# A minibinder at the surface of a DUF4252 protein

The target was a bacterial DUF4252 domain-containing protein.

Target sequence: MKLNALILTIAMLPAVAAGAQEGLSVNGLFNGPYRDNVHATETVISGSGLQEYNLSVYHSLTLSGMSDEVPVFEAAVLKDAAGALDKEVAFRNGRLYYGYYTLKPMSDGELNRYLFYLNQHAVGKDKLILIYIEGKAGRADVKKMLKK

Starting binder: NHLTKRQAIAEIISAVLDFDPSEDPDIARALVEAFRRKVESILRNSDLTDLVLPTRLAIEEKDGSIQIVDLEIVAEPDDN

Here is the predicted structure of the unmutated complex.
């Protein structure tokens, strides 16, 4: 017997994340063409359990392979980074390799907004990582969460 | 070993970012299940509660169709 079960689950990611990156160029990446892409993984972390850590949301998008997407991701990140309050960056081979940015807050909010970018193609690996984080947590605490 | 909430969140993020999908649908399904079990183990070994981390993936079946996988992992509310 052959059963291809369409695993139907609640698709809650788009609803939670749709407003989180509002006003940013990277919004088009998170809410863009990768949601049915077999090389993409998208995770949203939310809930009151994060509030003890002073975070409201974590939203990540990773692409395995797909090096042709690097210019699109880099362009969006660098555009949003132009207004950043703080940044930590590294370039490799003429490409942004690593970027960690404190973005300007939304005009109606007081939450800190962080953008993290890692282009492993710049060092011969195959993952492209984009992470958006929002909350009251300070920059150093957020960096510790992202460190391996 | 028991994890602090900070350690648990960092380990969950590491697991998320280390996940590598596969073009083979049978391997891809096994990797998704392994990922689920890893995250659930981290949650069980920590005090982290009241958390939802939906993860979206896609699997290409042998006939070329795309199966969307919305993996829902929840740290249950504190029972008090």
């Amino acid at each position: 017997m052959k059963l291809n079960a369409l695993i139907l689950t609640i698709a809650m990611l788009p609803a939670v994340a749709a407003g989180a990156q509002e006003g940013l160029s990277v919004n088009g990446l998170f809410n863009g063409p990768y949601r049915d892409n077999v090389h993409a993984t998208e995770t949203v972390i939310s809930g009151s359990g994060l509030q003890e850590y002073n975070l409201s949301v974590y939203h990540s998008l990773t692409l395995s392979g797909m090096s042709d997407e690097v210019p699109v991701f880099e362009a969006a990140v660098l555009k949003d980074a132009a207004g950043a309050l703080d940044k930590e960056v590294a370039f490799r081979n003429g490409r942004l390799y690593y970027g960690y940015y404190t973005l300007k807050p939304m005009s109606d909010g007081e939450l800190n907004r962080y953008l993290f970018y890692l282009n492993q193609h710049a060092v011969g690996k195959d993952k492209l990582i984009l992470i958006y984080i929002e909350g009251k947590a300070g920059r150093a605490d957020v960096k510790k969460m992202l460190k391996k | 070993n028991h994890l602090t909430k900070r350690q648990a969140i960092a380990e969950i993020i590491s697991a998320v970012l280390d996940f590598d999908p596969s073009e083979d649908p049978d391997i891809a399904r096994a990797l998704v299940e392994a990922f689920r079990r890893k995250v659930e183990s981290i949650l069980r070994n920590s005090d982290l509660t009241d958390l939802v981390l939906p993860t979206r993936l896609a699997i290409e079946e042998k006939d070329g169709s795309i199966q969307i996988v919305d993996l829902e992992i929840v740290a249950e509310p504190d029972d008090n």

All structures and binding effects described here came from computation rather than measurement.

## The first strand and its surroundings

The first mutant was P54G+D70N. In the binder's first strand, Pro54 lay against target Val44 and hydrogen-bonded to it backbone to backbone; Asp70, in the second strand, only grazed the target. The mutant was predicted to underperform its parent, the starting binder, by a wide margin. No reliable binding pose emerged, possibly because flexible glycine loosened the strand.

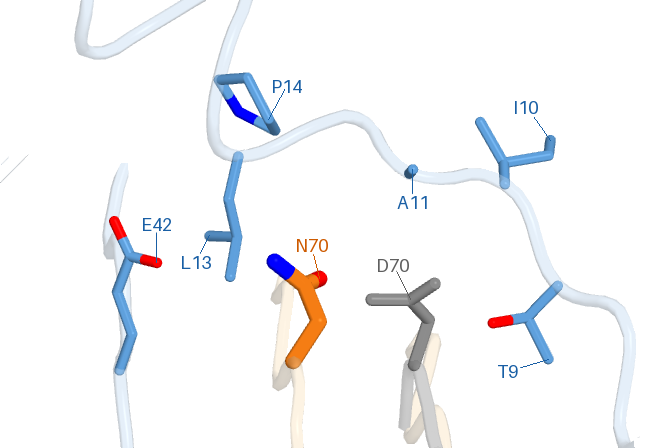
D70N on the parent's pose near target Thr9, Ile10 and Ala11, with the old side chain gray, the new one orange and target residues blue. Only one of the repeated predictions is pictured each time, with dashes for its possible hydrogen bonds; the text goes by what most predictions agree on, which may be fewer bonds.

L51F+L71A altered binder Leu51, which nestled against target Ile45, Gly49 and Leu50, and Leu71, which had no lasting target contact. This mutant was modelled as a far worse binder than the parent. Its placement was uncertain; the ring may have fitted poorly, or alanine may have weakened the binder's fold.

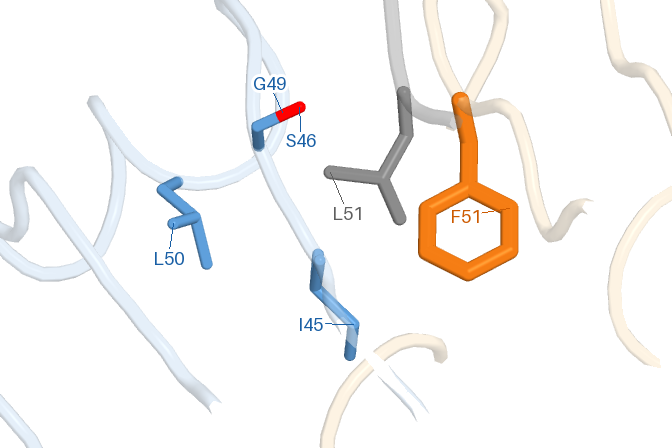
L51F beside target Ile45, Gly49 and Leu50.

In L17V+R56F, the first edit replaced a helix leucine that touched target Ile131 and hydrogen-bonded to the backbone at Lys127. The second replaced a strand arginine that met target Leu13 and Arg35 and paired with Glu42. Predicted binding was much worse. Without a dependable pose, neither edit could be singled out, although valine generally suits helices less well than leucine.

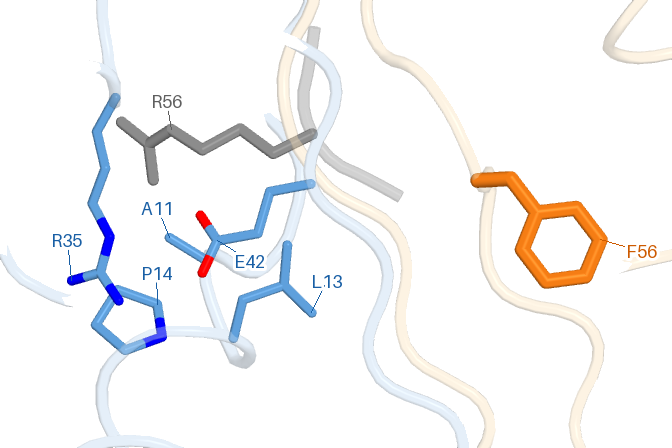
R56F on the parent's pose near target Leu13, Arg35 and Glu42.

S14E+L57N changed two marginal contacts: binder Ser14 brushed target Lys148, and binder Leu57 brushed Ala40 and Thr41. With these edits, the binder was expected to bind far worse. It found no convincing pose, and such faint contacts did not explain the loss.

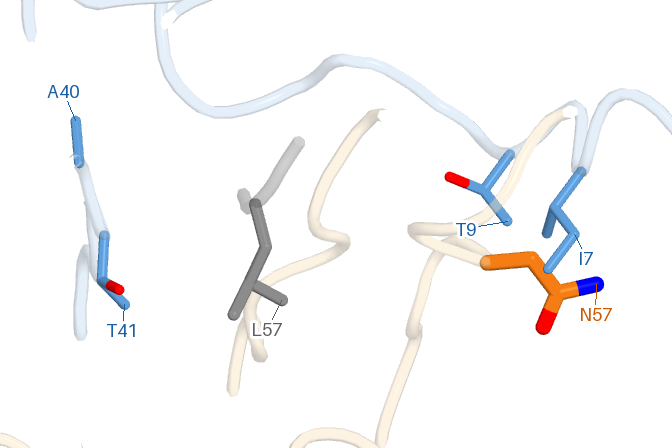
L57N on the parent's pose near target Ala40 and Thr41.

T55S+I66W replaced binder Thr55, hydrogen-bonded to target Thr43, and Ile66, at the fringe of target Asp36 and Val38. The mutant was predicted to bind much less tightly than the parent. Again no pose was trustworthy. Serine kept a hydroxyl but favors strands less than threonine, and tryptophan added bulk, so either could have contributed.

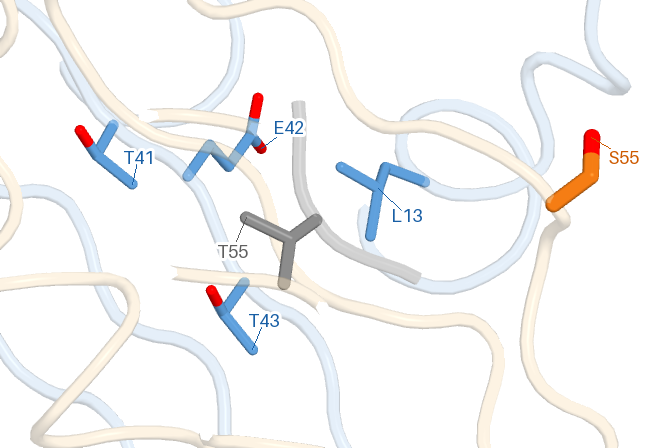
T55S on the parent's pose near target Thr41, Glu42 and Thr43.

## The helices and the start of the strand

I9Q changed a single residue of the binder's first helix, which rested on target Tyr53. In the prediction, it fell far short of the parent. The complex could not be modelled with confidence, suggesting that the tyrosine ring needed a nonpolar partner rather than an amide.

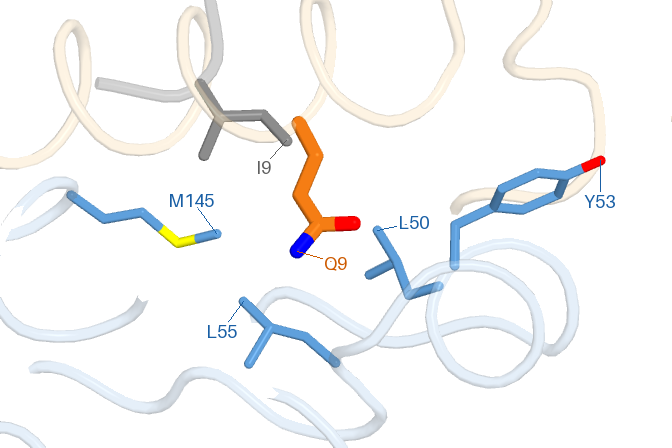
I9Q near target Leu50, Tyr53 and Met145.

L51W+P54K edited binder Leu51, on the target's Ile45–Leu50 patch, and Pro54, opposite target Val44. The mutant was a better predicted binder and became the parent. Trp51 covered target Ile45 and Leu50, while Lys54 kept the backbone bond to Val44 without packing against it; binder Pro21 lost its contacts. Lysine has the backbone NH that proline lacks and is less flexible in the backbone than glycine, which may have improved strand pairing.

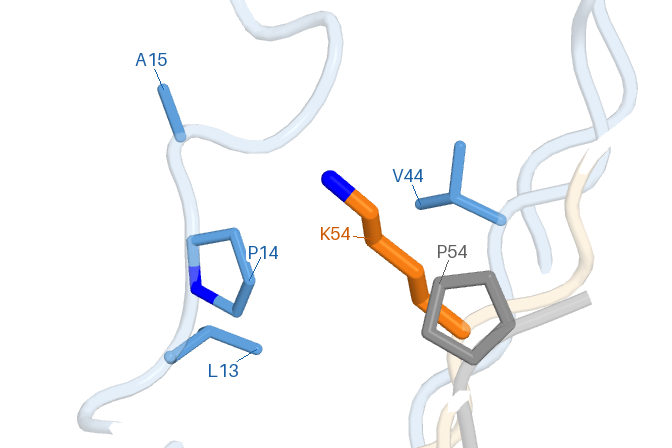
P54K near target Leu13, Pro14 and Val44.

R36S+L71A shortened binder Arg36, in the second helix, and Leu71, both of which now touched target Ile7. Modelled binding was far worse. Neither replacement held a contact with the target. L71A had now appeared in two weak mutants, hinting that the leucine mattered, though it was never edited alone.

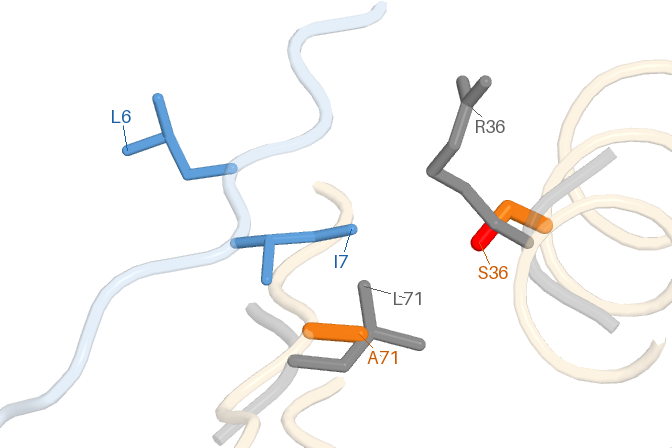
R36S and L71A near target Leu6 and Ile7.

D50E+L53N involved binder Asp50, whose backbone paired with target Ser48 and Gly49, and Leu53, which lay over target Thr43 and Ile45. Making both edits was expected to weaken binding greatly. No credible pose remained, plausibly because asparagine removed nonpolar cover from the target strand.

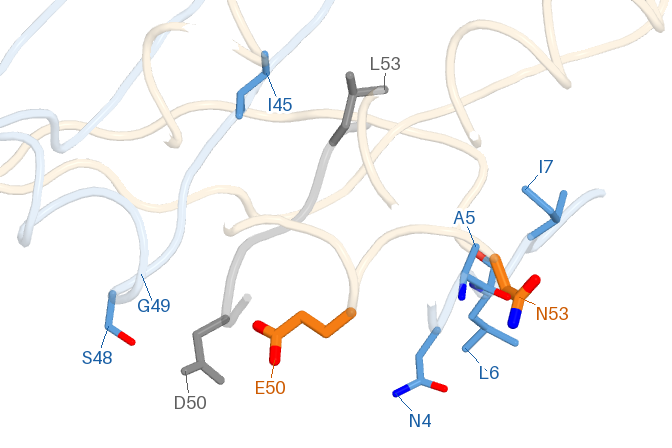
D50E and L53N on the parent's pose near target Ile45, Ser48 and Gly49.

## The loop and both ends of the strand

D20E+R56Y changed the binder's loop residue Asp20, which hydrogen-bonded to target Ser64 and touched Lys127, along with Arg56, on target Leu13, Arg35 and Glu42. The mutant was predicted to bind more tightly and replaced the parent. Glu20 formed a salt bridge with target Lys127. Tyr56 lay against target Arg35 and retained the backbone pairing with Glu42, and binder Pro21 and Glu23 met target His39. Glutamate's longer reach may have helped, as may removing a positive charge beside Arg35, although Phe56 had also removed it in a much weaker mutant.

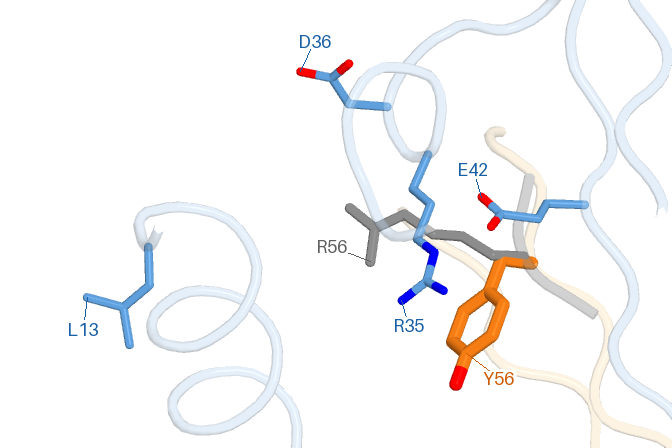
R56Y beside target Arg35, Asp36 and Glu42.

V16Y+E20Y replaced binder Val16, which sat on target Thr43, and Glu20, the partner of target Lys127. The mutant was computed to underperform the parent badly. Tyr16 spread across target Thr41, Glu42, Thr43 and Thr62, and Tyr20 hydrogen-bonded to target Asp126. However, the salt bridge vanished, the binder shifted and its Trp51 left target Leu50. The rings probably gained their contacts at the expense of the overall fit.

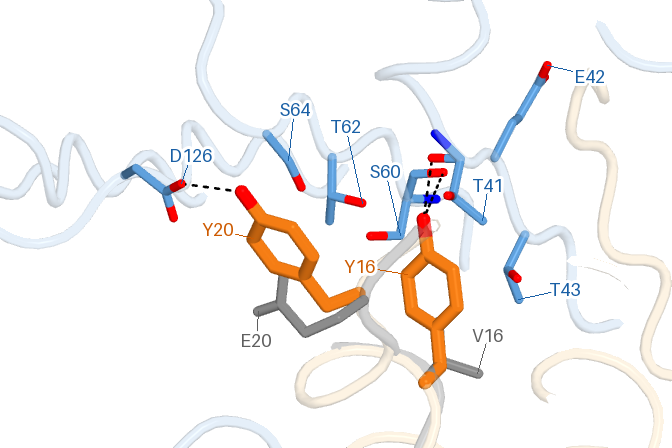
V16Y and E20Y near target Thr41, Thr43, Thr62 and Asp126.

W51L restored the original residue where the binder's tryptophan covered target Ile45 and Leu50. This mutant was modelled as a better binder and was carried forward. Leucine kept both contacts, binder Asp50 settled against target Ser48, and binder Arg6 gained a salt bridge to target Asp141. The smaller side chain apparently seated the binder better, implying that the earlier gain from L51W+P54K had come from Lys54.

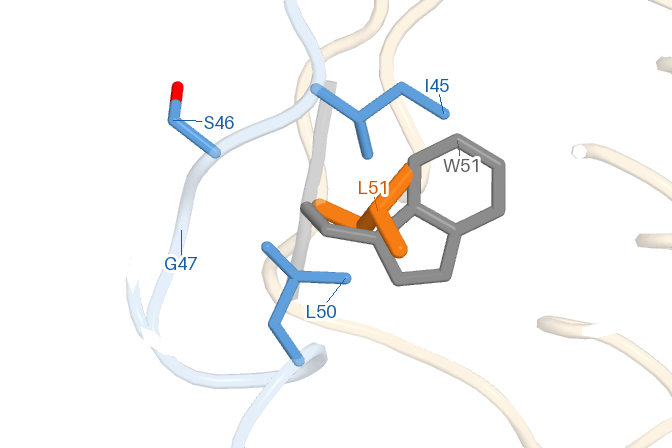
W51L beside target Ile45, Ser46 and Leu50.

## The first helix and the flanking contacts

A10R lengthened a binder helix residue that scarcely reached target Tyr53 and Met145. Predicted binding was about the same, and the parent was retained. Arg10 leaned on both residues, but formed no salt bridge, and the added contact seemed to contribute little.

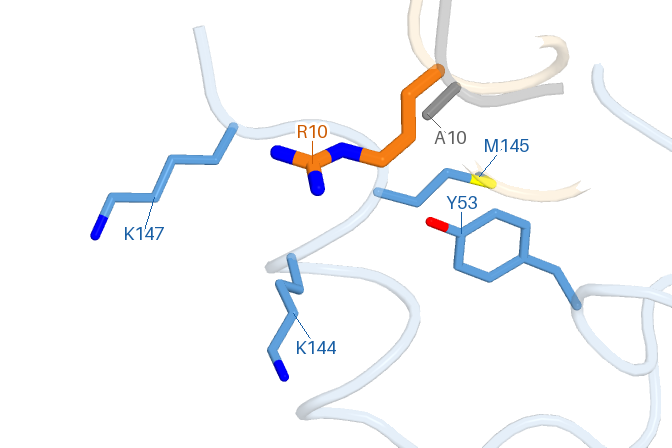
A10R near target Tyr53, Lys144 and Met145.

D18H+I66F changed binder Asp18, which skimmed target Lys127, and Ile66, now against target Asp36. With both edits, the binder was expected to bind about equally well, so the parent stayed. His18 remained peripheral, Phe66 touched target Val38 instead, and binder Arg6 lost its bridge to target Asp141. Both positions appeared to tolerate some variation.

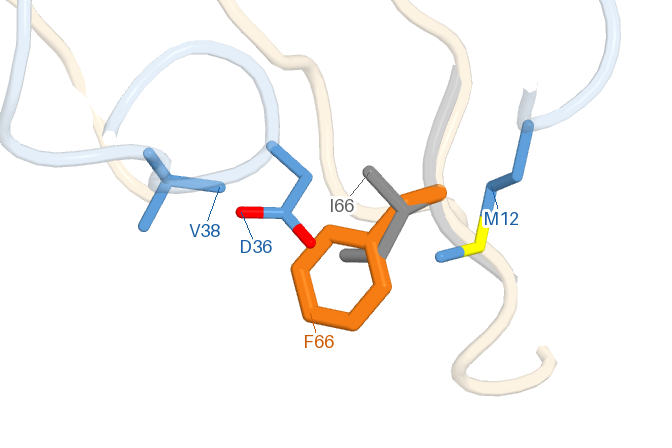
I66F near target Asp36 and Val38, with the old binder overlaid on the new pose.

R6K+L17I edited binder Arg6, which touched target Glu52 and Tyr53 and bridged to Asp141, and Leu17, on target Ile131 and Lys127. The mutant was predicted to bind about as tightly as the parent and was not adopted. The pose shifted: Lys6 kept only target Tyr53 and binder Leu51 left target Leu50, but Ile17 preserved leucine's contacts and binder Val16 reached target Tyr58. Isoleucine branches like valine, so retained nonpolar bulk may have mattered more at position 17 than helix preference.

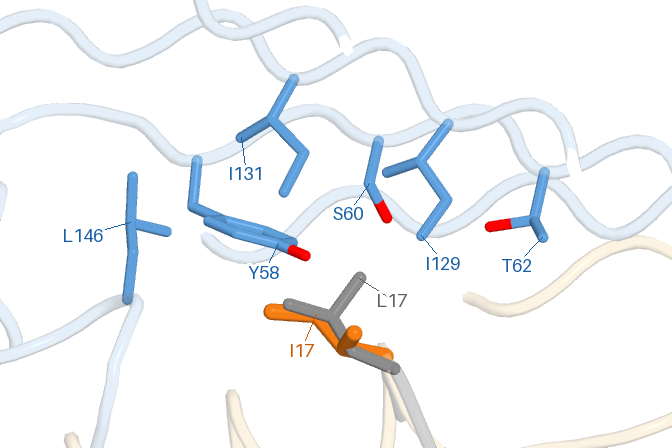
L17I near target Tyr58, Ile129 and Ile131.

L17D+L51Q made polar replacements for the binder leucines on target Ile131 and on target Ile45 and Leu50. In the prediction, it greatly underperformed the parent. The binder moved and all three nonpolar contacts disappeared. Gln51 hydrogen-bonded to the target backbone at Ser46 and Gly49, but this apparently could not repay the lost hydrophobic burial.

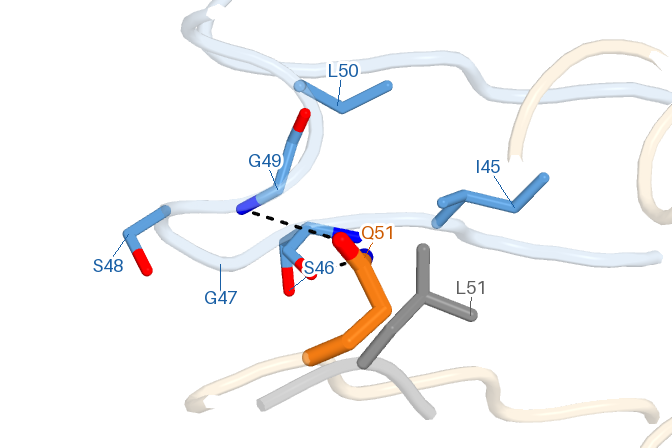
L17D+L51Q at position 51, beside target Ile45, Ser46, Gly49 and Leu50.

## The whole interface

The best design was the W51L mutant, which differed from the starting binder by D20E+P54K+R56Y. It was predicted to bind far better than the start, with a confidently modelled interface.

Final binder: NHLTKRQAIAEIISAVLDFEPSEDPDIARALVEAFRRKVESILRNSDLTDLVLKTYLAIEEKDGSIQIVDLEIVAEPDDN

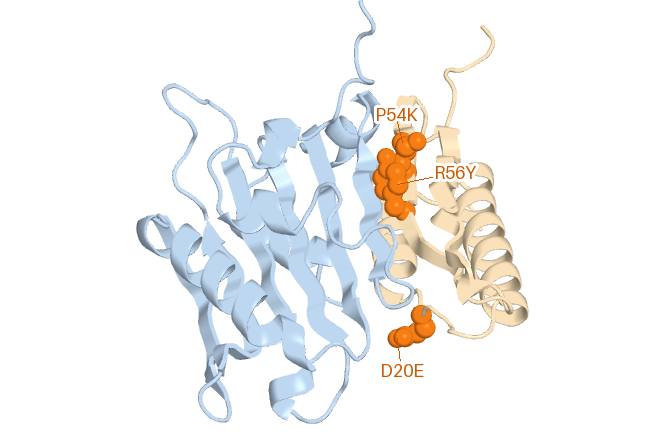
The final complex, with the target pale blue, the binder pale orange and side chains differing from the start as orange spheres.

The predictions favored a binder strand, residues 50–56, paired along the target's backbone from Glu42 to Gly49. The best strand had leucines at 51 and 53 over target Ile45, lysine rather than proline at 54, and Thr55 hydrogen-bonded to target Thr43.

On the binder's helix, they favored nonpolar side chains: Ile9 against target Tyr53, compact Val16 on Thr43, and leucine or isoleucine at 17 against Ile131. The unedited binder Ile13 completed this face on target Tyr58 and Met145. Around it, the favored pair was binder Glu20, reaching target Lys127, and Tyr56, against target Arg35; these were introduced only together.

The predictions disfavored polar replacements at binder positions 9, 17, 51 and 53, glycine in the pairing strand, large rings at 16 and 20, and shortening Leu71, though among these only position 9 was tested alone. Extra contacts were no guarantee of better predicted binding, particularly when they displaced the binder.